Our starting design was a nanobody, a single VHH domain, modelled against a PadR family transcriptional regulator. It sat with all three CDR loops on the target, across a surface where a helix runs beside a pair of strands.

The target sequence: MSVRSQLLKGVLDGCVLSIIEKETVYGYELSKKLQEAGLDDVSEGTIYPVLLRLQKNGYIRGDMRPSESGPNRKYYSLTDEGRAALNELAVEWERIAEPVTSLMKRGNKND

The starting nanobody: EVQLVESGGGVVQPGRSLRLSCAASGFTFSDYDMHWVRQAPGKGLEWIGNIDVMGTTDYNPSLKSLVTISRDDSTNTLYLQMNSLRAEDTAIYYCARALGDGSVSYSRDSGGSWGKGTLVTVSS

Backbone model:
Amino acid sequence: MSVRSQLLKGVLDGCVLSIIEKETVYGYELSKKLQEAGLDDVSEGTIYPVLLRLQKNGYIRGDMRPSESGPNRKYYSLTDEGRAALNELAVEWERIAEPVTSLMKRGNKND
Amino acid sequence: EVQLVESGGGVVQPGRSLRLSCAASGFTFSDYDMHWVRQAPGKGLEWIGNIDVMGTTDYNPSLKSLVTISRDDSTNTLYLQMNSLRAEDTAIYYCARALGDGSVSYSRDSGGSWGKGTLVTVSS
């Protein structure tokens, strides 16, 4: 497991939930939206286990819908439990993001 | 290797019921949504429905009252129950493993896996 993958662990669930909260999407759209947000090295092979985990935890549900350009696709939306999980992740992220950034600055010496 | 093997097809009289099976191997069956699709002679593929990893089903609205999909993760088997069969239900019936996002694509280049199908003929 790469250093980047270790850092993304757990946080990626919140990123995926955040995208799904804003609009219903299927897996390819999700990959594109993550890339547009700046996580451009997150592959489908990384995203599919996240989707499986979120589904099995009851945080998202899928509906099969016709797509404009092809056969039926599975679109995801949040459950109430998923909204609660996202809110908790967002609160905890806000609590740790600035302290972690401050500690990891490479110019700091015994600050 | 992913393998999907449909069985249970054959000749059946109109009005009767039939249950098809799909035996899966070569992958973790419980981690994938599964689909049934059919193709009548001379026609395109018609999506029948799916069952997700939690056991929730979605169906083609035109077939919803006639079909039931179930899965048994302990035996890696997908089922299609069909009721009140009619001549227009004559088709080759395929099971398909969903893409990683649960979608199904009729293009083999989309990474989905399909069985070879089982023929159901509804005839007196």
């Amino acid at each position: 497991m790469s250093v980047r993958s270790q850092l993304l662990k757990g946080v990626l669930d919140g990123c995926v939930l955040s995208i799904i909260e804003k609009e219903t999407v299927y897996g390819y759209e999700l990959s594109k939206k993550l890339q547009e947000a700046g996580l451009d090295d997150v592959s489908e092979g990384t995203i599919y286990p996240v989707l499986l985990r979120l589904q099995k935890n009851g945080y998202i549900r899928g509906d099969m819908r016709p797509s404009e350009s092809g056969p039926n696709r599975k679109y995801y939306s949040l459950t109430d439990e998923g909204r609660a999980a996202l809110n908790e992740l967002a609160v905890e992220w806000e609590r740790i993001a600035e302290p972690v950034t401050s500690l990891m600055k490479r110019g700091n010496k015994n600050d | 290797e992913v393998q999907l093997v449909e069985s249970g097809g054959g000749v059946v009289q109109p009005g009767r019921s039939l249950r098809l099976s799909c035996a899966a191997s070569g992958f973790t069956f419980s981690d994938y949504d599964m689909h049934w699709v059919r193709q009548a002679p001379g026609k395109g593929l018609e999506w029948i429905g799916n069952i997700d990893v939690m056991g929730t089903t979605d169906y083609n609205p035109s077939l919803k009252s006639l079909v039931t999909i179930s899965r048994d993760d302990s035996t890696n088997t997908l089922y299609l129950q069909m009721n009140s069969l009619r001549a227009e239900d004559t088709a080759i019936y395929y099971c398909a493993r969903a893409l990683g996002d649960g979608s199904v694509s009729y293009s083999r280049d989309s990474g989905g896996s399909w069985g070879k199908g089982t023929l159901v003929t509804v005839s007196s």

Residues are numbered sequentially along each chain, without an antibody numbering scheme. Every structure and every shift in binding here came from computation, and none was checked by experiment.

Let's begin with CDR1, where two aspartates met two target lysines. The binder's D31 formed a salt bridge with target K56 and rested against target L52, while its D33 paired with target K74. In CDR2, V53 lay against target L52 and K56, and M54 also touched that lysine. The binder's H35, W47, N50 and D58 gathered around target M64, with D58 hydrogen-bonding to its backbone and sitting near the like charge of target D63. From CDR3, D101 leaned on target Y48.

The first design carried M54->V/Y106->R, and the pair was predicted to strengthen binding. In CDR2, the methionine had lain against target K56, whereas the shorter valine only grazed Q55 and K56. In CDR3, the tyrosine had found no lasting partner, but the arginine settled against P71 in a target loop. A long, flexible side chain may have reached that loop more easily, although neither substitution was tried alone, so neither can take the credit. Both were carried forward, and this became the current lead.

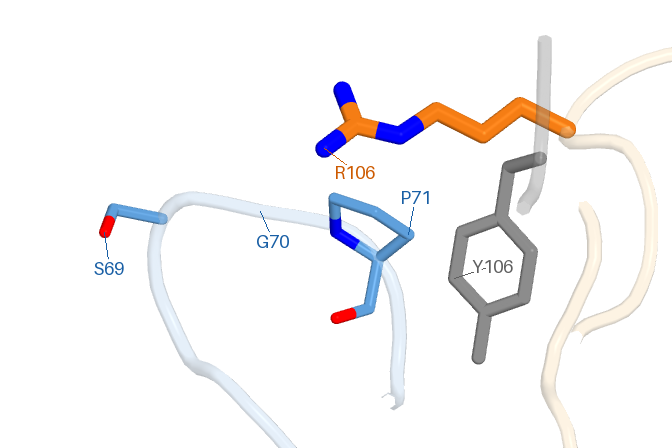
Y106->R near target S69, G70 and P71, with the old side chain in gray, the new one in orange and target residues in blue. In every panel, a dashed line is a polar contact in that particular model; some don't hold up in repeat predictions, and the text doesn't count them.

Next came D31->V in CDR1, which ranked far lower than the current lead. The aspartate had touched target L52 and paired its charge with target K56. With valine, the complex could not be modelled reliably, so we have no new contacts to inspect. Valine can offer a lysine neither a charge nor a side-chain hydrogen bond, and that loss was a plausible cause.

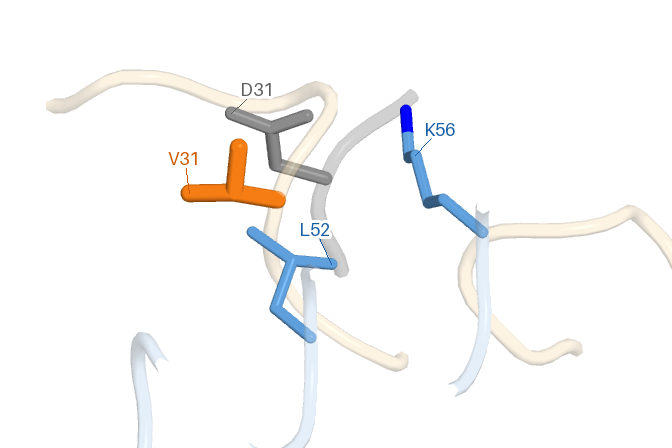
D31->V beside target L52 and K56.

With T56->N in CDR2, predicted binding was essentially unchanged. The threonine had only brushed target G62, and the asparagine was just as loosely associated with target R61. One small polar residue had replaced another at the rim of the site, where apparently little was asked of either. The current lead kept its threonine.

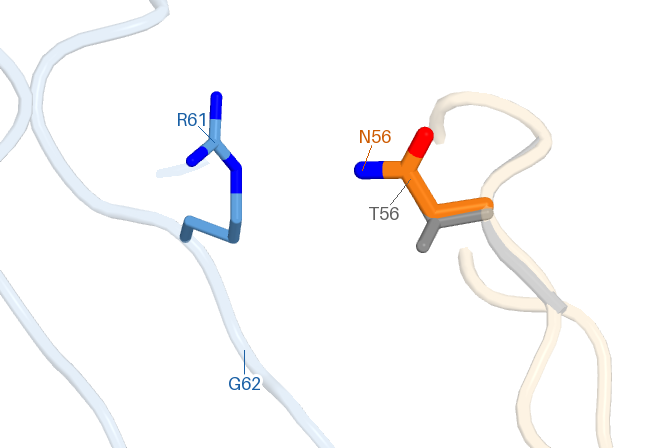
T56->N with target R61 and G62.

The design with D33->E/G102->P, spanning CDR1 and CDR3, was expected to be a much weaker binder. The binder's D33 had made a salt bridge to target K74, and its G102 had lightly touched target M64 and K74. The variant had no dependable placement. Glutamate keeps the charge but carries it one carbon farther out, while proline restricts a backbone that glycine leaves free. Either could have upset the fit around the lysine, and the pair was dropped.

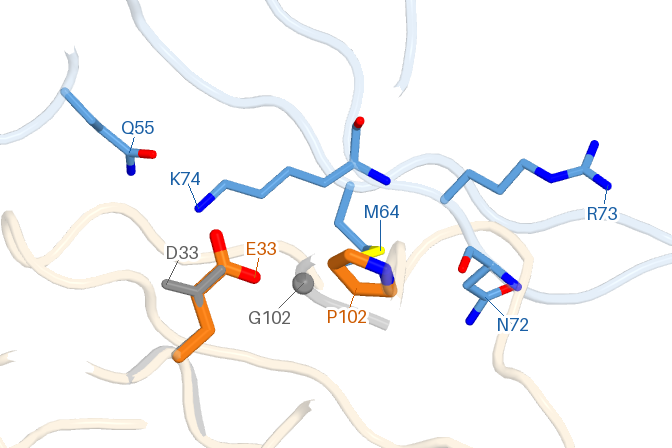
D33->E/G102->P laid onto the current lead's pose, with target Q55, M64, N72, R73 and K74.

A single substitution at that CDR3 position, G102->M, was predicted to weaken binding. The glycine had made only glancing contact with target M64 and K74, and where the methionine would sit remained uncertain. A residue with few contacts does not necessarily have room around it, and this stretch of the loop may have been too tight for a long side chain. The glycine stayed.

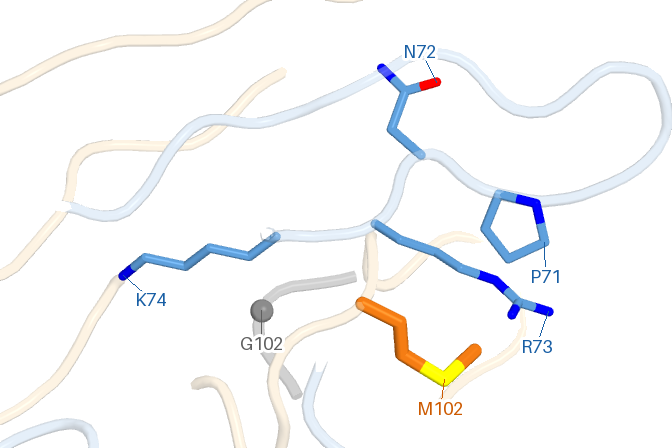
G102->M with target P71, N72, R73 and K74.

Back in CDR1, H35->L ranked far below the current lead. The histidine there barely reached target M64, and the leucine design gave no trustworthy pose. So light a contact does not explain so large a fall. Position 35 usually lies against the body of a nanobody, beneath its loops, so the polar ring may have helped to hold the binding surface in shape.

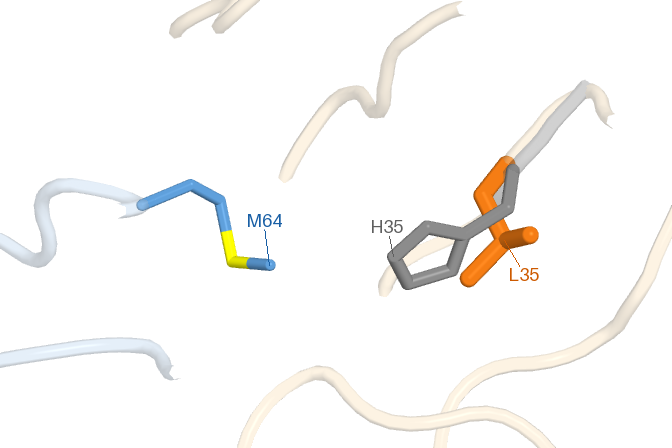
H35->L next to target M64.

Then D31->N/S103->Y came out about level with the current lead in the ranking. The asparagine kept the contact with target L52 and replaced the salt bridge to target K56 with a hydrogen bond. In CDR3, the serine had skimmed target M64 and N72, whereas the tyrosine lay against target P71. Elsewhere, the binder's D33 gained packing against target K74, and its D101 gained hydrogen bonds to the backbone of target G27 and Y28.

Set beside the valine result, this suggested that a polar group of aspartate's size could serve at position 31 even without a charge. The tyrosine might have offset a loss, however. Neither substitution was kept.

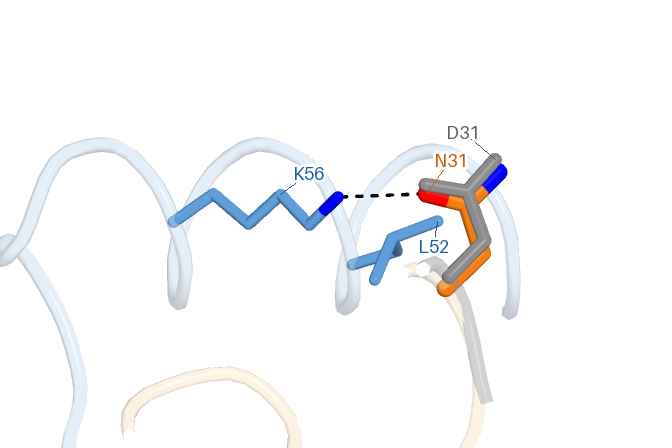
D31->N alongside target L52 and K56.

One residue earlier in CDR1, S30->A made no appreciable difference to predicted binding. The serine had used its backbone to hydrogen-bond with target K56, while the alanine only just touched that lysine. The binder's D101 also lost its packing against target Y48. Those contacts seemed to count for little, and the current lead stood.

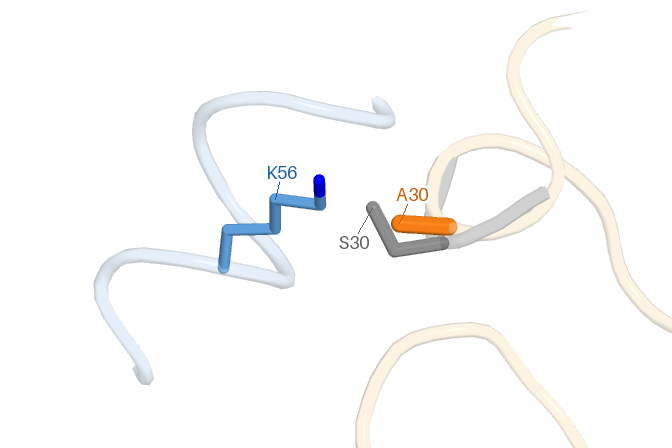
S30->A near target K56.

The combination S30->Y/S103->A was expected to bind about as well as the current lead. Tyrosine preserved the hydrogen bond to target K56, which makes sense for a bond made by the binder's main chain. Alanine at 103 brushed target M64 and N72 just as serine had. Both positions had now accepted small and large side chains with no clear gain, and both remained serine.

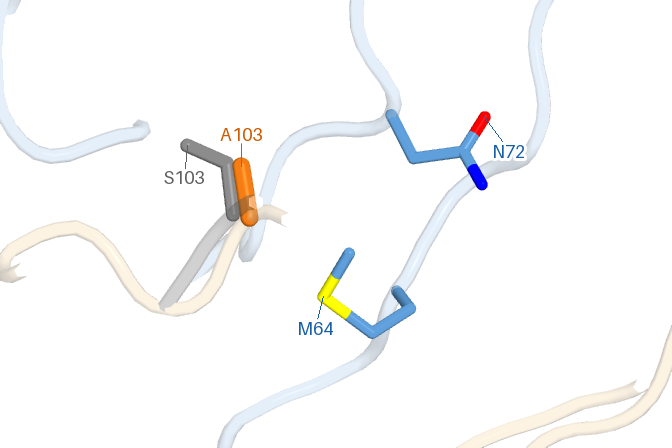
S103->A with target M64 and N72.

Returning to the CDR3 glycine, G102->S ranked about the same as the current lead. Faint contacts with target M64 and K74 gave way to a faint one with target N72. Around it, the binder's D33 gained packing against target K74, and its D101 formed hydrogen bonds to the backbone of target G27 and K74, yet these additions brought no advantage. Serine was tolerated where methionine was not, which pointed to a limit on size. It was not carried forward.

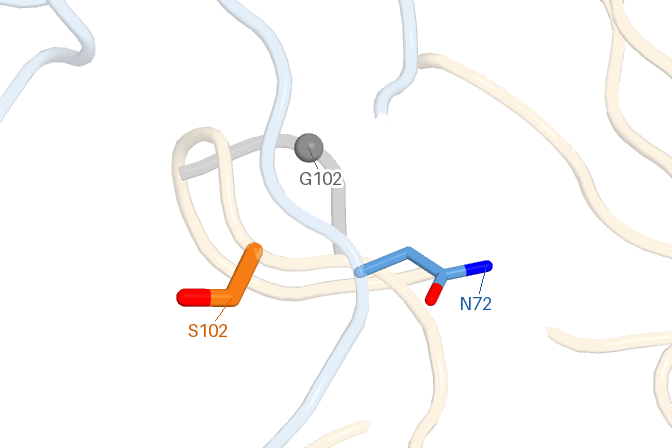
G102->S beside target N72, with the earlier binder laid onto the new pose.

For D31->Q/D52->E, the prediction was much weaker binding. The binder's D31 had held target K56 and touched L52, while D52 in CDR2 had sat just within reach of target Q55, G62 and K74. No reliable arrangement emerged for the variant. Both substitutions lengthened a side chain, and one also removed a charge, so the polar groups may have overshot their places. We cannot tell how much each contributed.

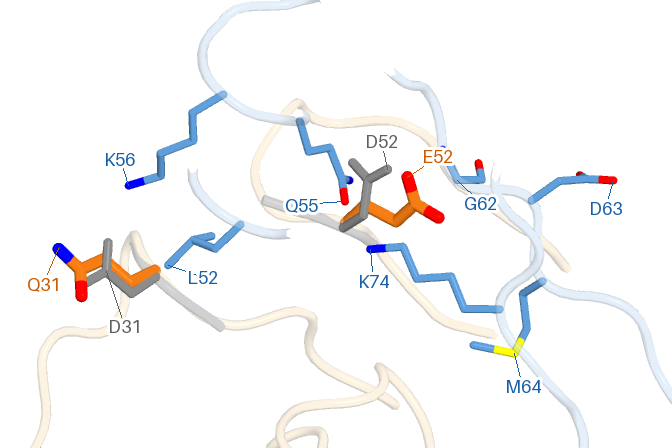
D31->Q/D52->E laid onto the current lead's pose, with nearby target residues including L52, Q55, K56 and K74.

D31->L, on its own, was also predicted to weaken binding greatly. Leucine resembles aspartate in its branching and might seem a good neighbour for target L52, but it cannot replace the salt bridge to target K56, and the design could not be placed with confidence. With valine and leucine both faring badly, the polar interaction with the lysine looked like the main job of this position.

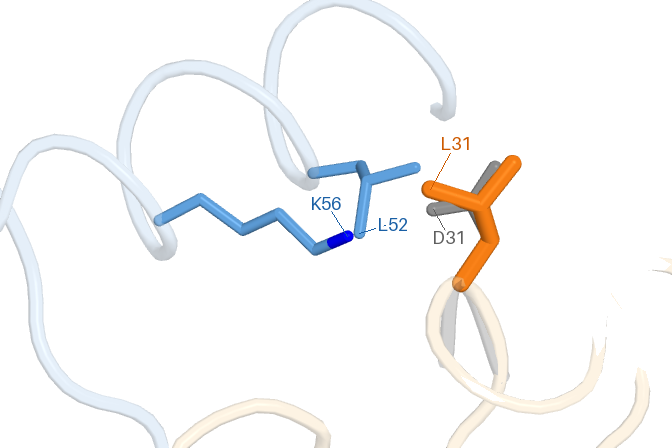
D31->L laid onto the current lead's pose, beside target L52 and K56.

Pairing substitutions in CDR1 and CDR2, H35->F/D52->E ranked far lower. The original residues had made only slight contacts, the histidine with target M64 and the aspartate with target Q55, G62 and K74, and the positions of their replacements were uncertain. Glutamate at 52 had now appeared in two poor designs, but each time alongside a change at another sensitive position, so its own effect remained unknown.

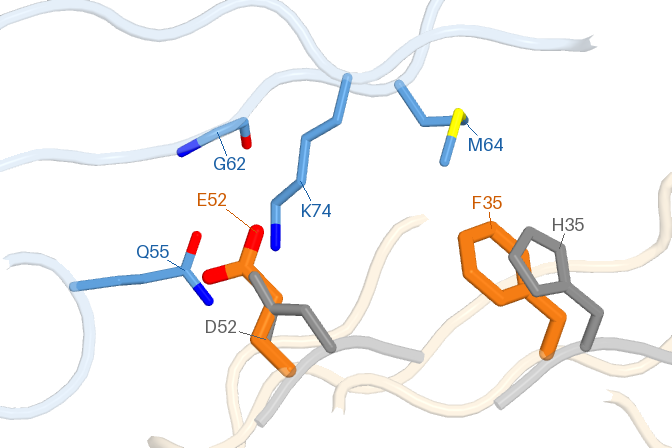
H35->F/D52->E with target Q55, G62, M64 and K74.

In CDR3, G100->F was expected to give a stronger binder. The glycine had scarcely met target Y48, whereas the phenylalanine ring lay against both Y48 and E44 on the target helix. Neighbouring contacts shifted as well. The backbone of the binder's D31 gained a hydrogen bond to target Y48, and its D101 left that tyrosine and made a main-chain hydrogen bond with target K74. Framework residue W47 lost its packing against target M64.

The likely benefit was that a large nonpolar side chain covered helix surface that glycine had left open. This design became the current lead, with F100 joining V54 and R106.

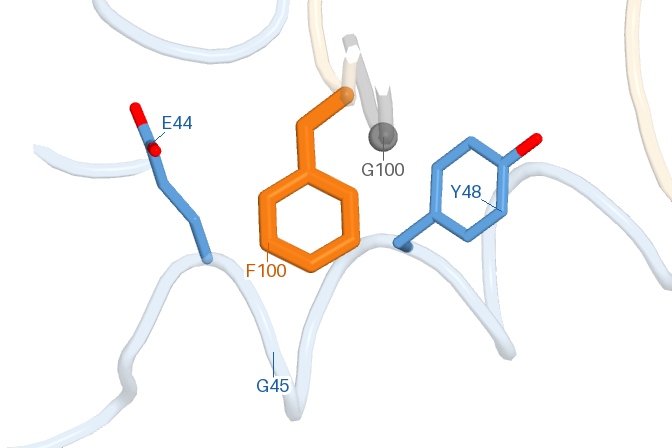
G100->F beside target E44, G45 and Y48.

On that background, H35->I was predicted to weaken binding sharply. The histidine's marginal contact with target M64 gave way to no consistent target contact at all, again too small a change to explain the result. Leucine, isoleucine and, in a pair, phenylalanine had all fared badly here. That fitted a supporting role for histidine which hydrophobic replacements could not fill.

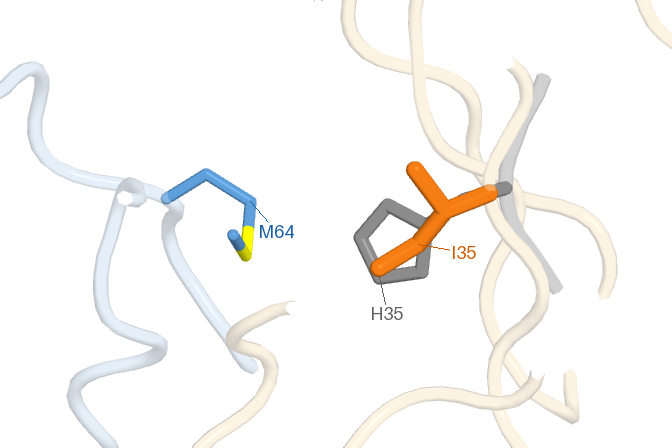
H35->I near target M64.

With F100->L, the ranking hardly moved. Leucine still lay against target Y48, though it gave up the phenylalanine's contact with target E44. This suggested that nonpolar bulk against the tyrosine mattered more than an aromatic ring as such. The current lead retained phenylalanine.

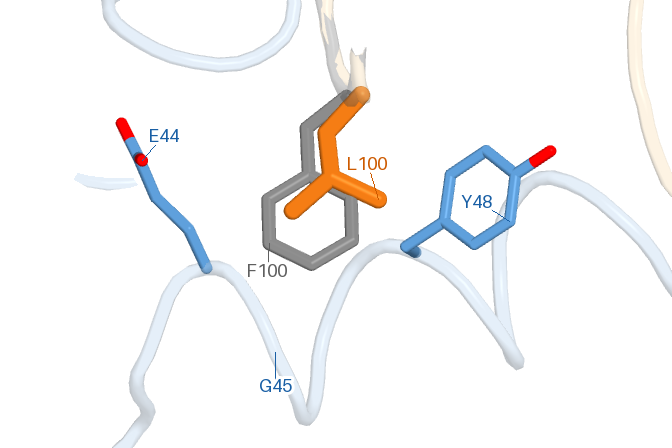
F100->L with target E44, G45 and Y48.

In CDR2, D58->F was predicted to strengthen binding by a large margin. The aspartate had touched target M64 and hydrogen-bonded to its backbone. Phenylalanine gave up that bond and spread across both D63 and M64 of the target, while the binder's D101 gained a contact with target Y26.

Recall that in the starting design this aspartate sat close to the negative charge of target D63. Removing an awkward charge and laying a broad ring against the methionine plausibly outweighed the lost hydrogen bond. The substitution was kept.

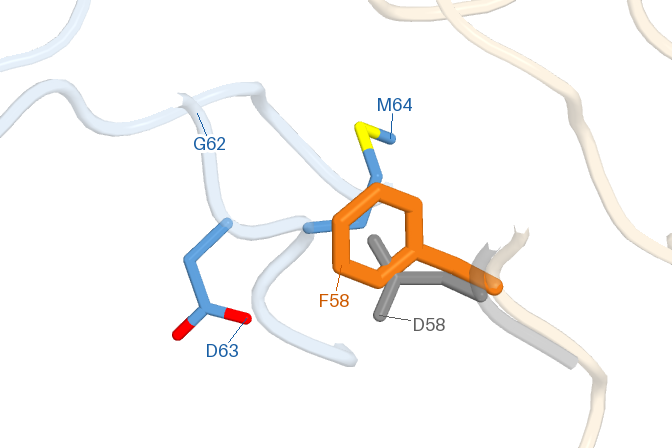
D58->F beside target G62, D63 and M64.

That design, carrying M54->V/D58->F/G100->F/Y106->R, was the best of the series and was expected to be a far stronger binder than the start. Its interface was modelled with confidence.

The final sequence: EVQLVESGGGVVQPGRSLRLSCAASGFTFSDYDMHWVRQAPGKGLEWIGNIDVVGTTFYNPSLKSLVTISRDDSTNTLYLQMNSLRAEDTAIYYCARALFDGSVSRSRDSGGSWGKGTLVTVSS

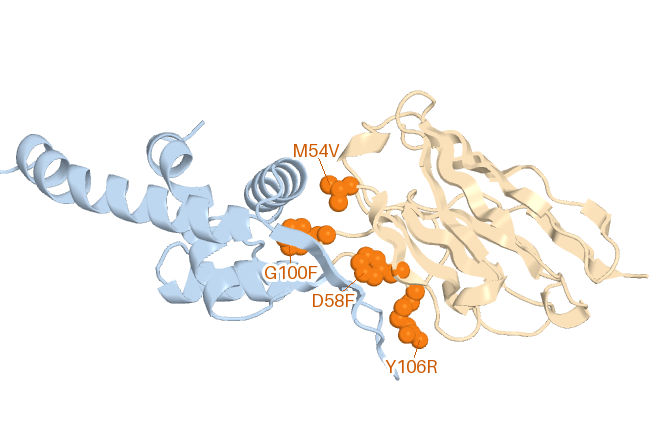
The whole final complex, with the target in pale blue, the binder in pale orange and the side chains that differ from the start as orange spheres.

So what did this target want from a binder? The predictions favored short acidic side chains facing its basic residues. In the final model, the binder's D31 paired with target K56, its D33 and D52 with target K74, and its D101 with target R73. They also favored nonpolar bulk in two places: phenylalanine at binder position 58, over target D63 and M64, and phenylalanine or leucine at position 100, against target Y48. Around these, the binder's V53 and V54 lay along the target helix and its R106 hydrogen-bonded to the backbone of target S69, though V54 and R106 were only ever judged together.

The predictions went against hydrophobic residues at binder position 31, hydrophobic replacements for H35 and a long side chain at 102, where glycine or serine served. Lengthening the binder's D33 or D52 looked risky, on the evidence of paired substitutions only, while positions 30, 56 and 103 tolerated what was tried. The favored design kept its short, charged partners for the target's lysines and added nonpolar cover over target M64 and Y48.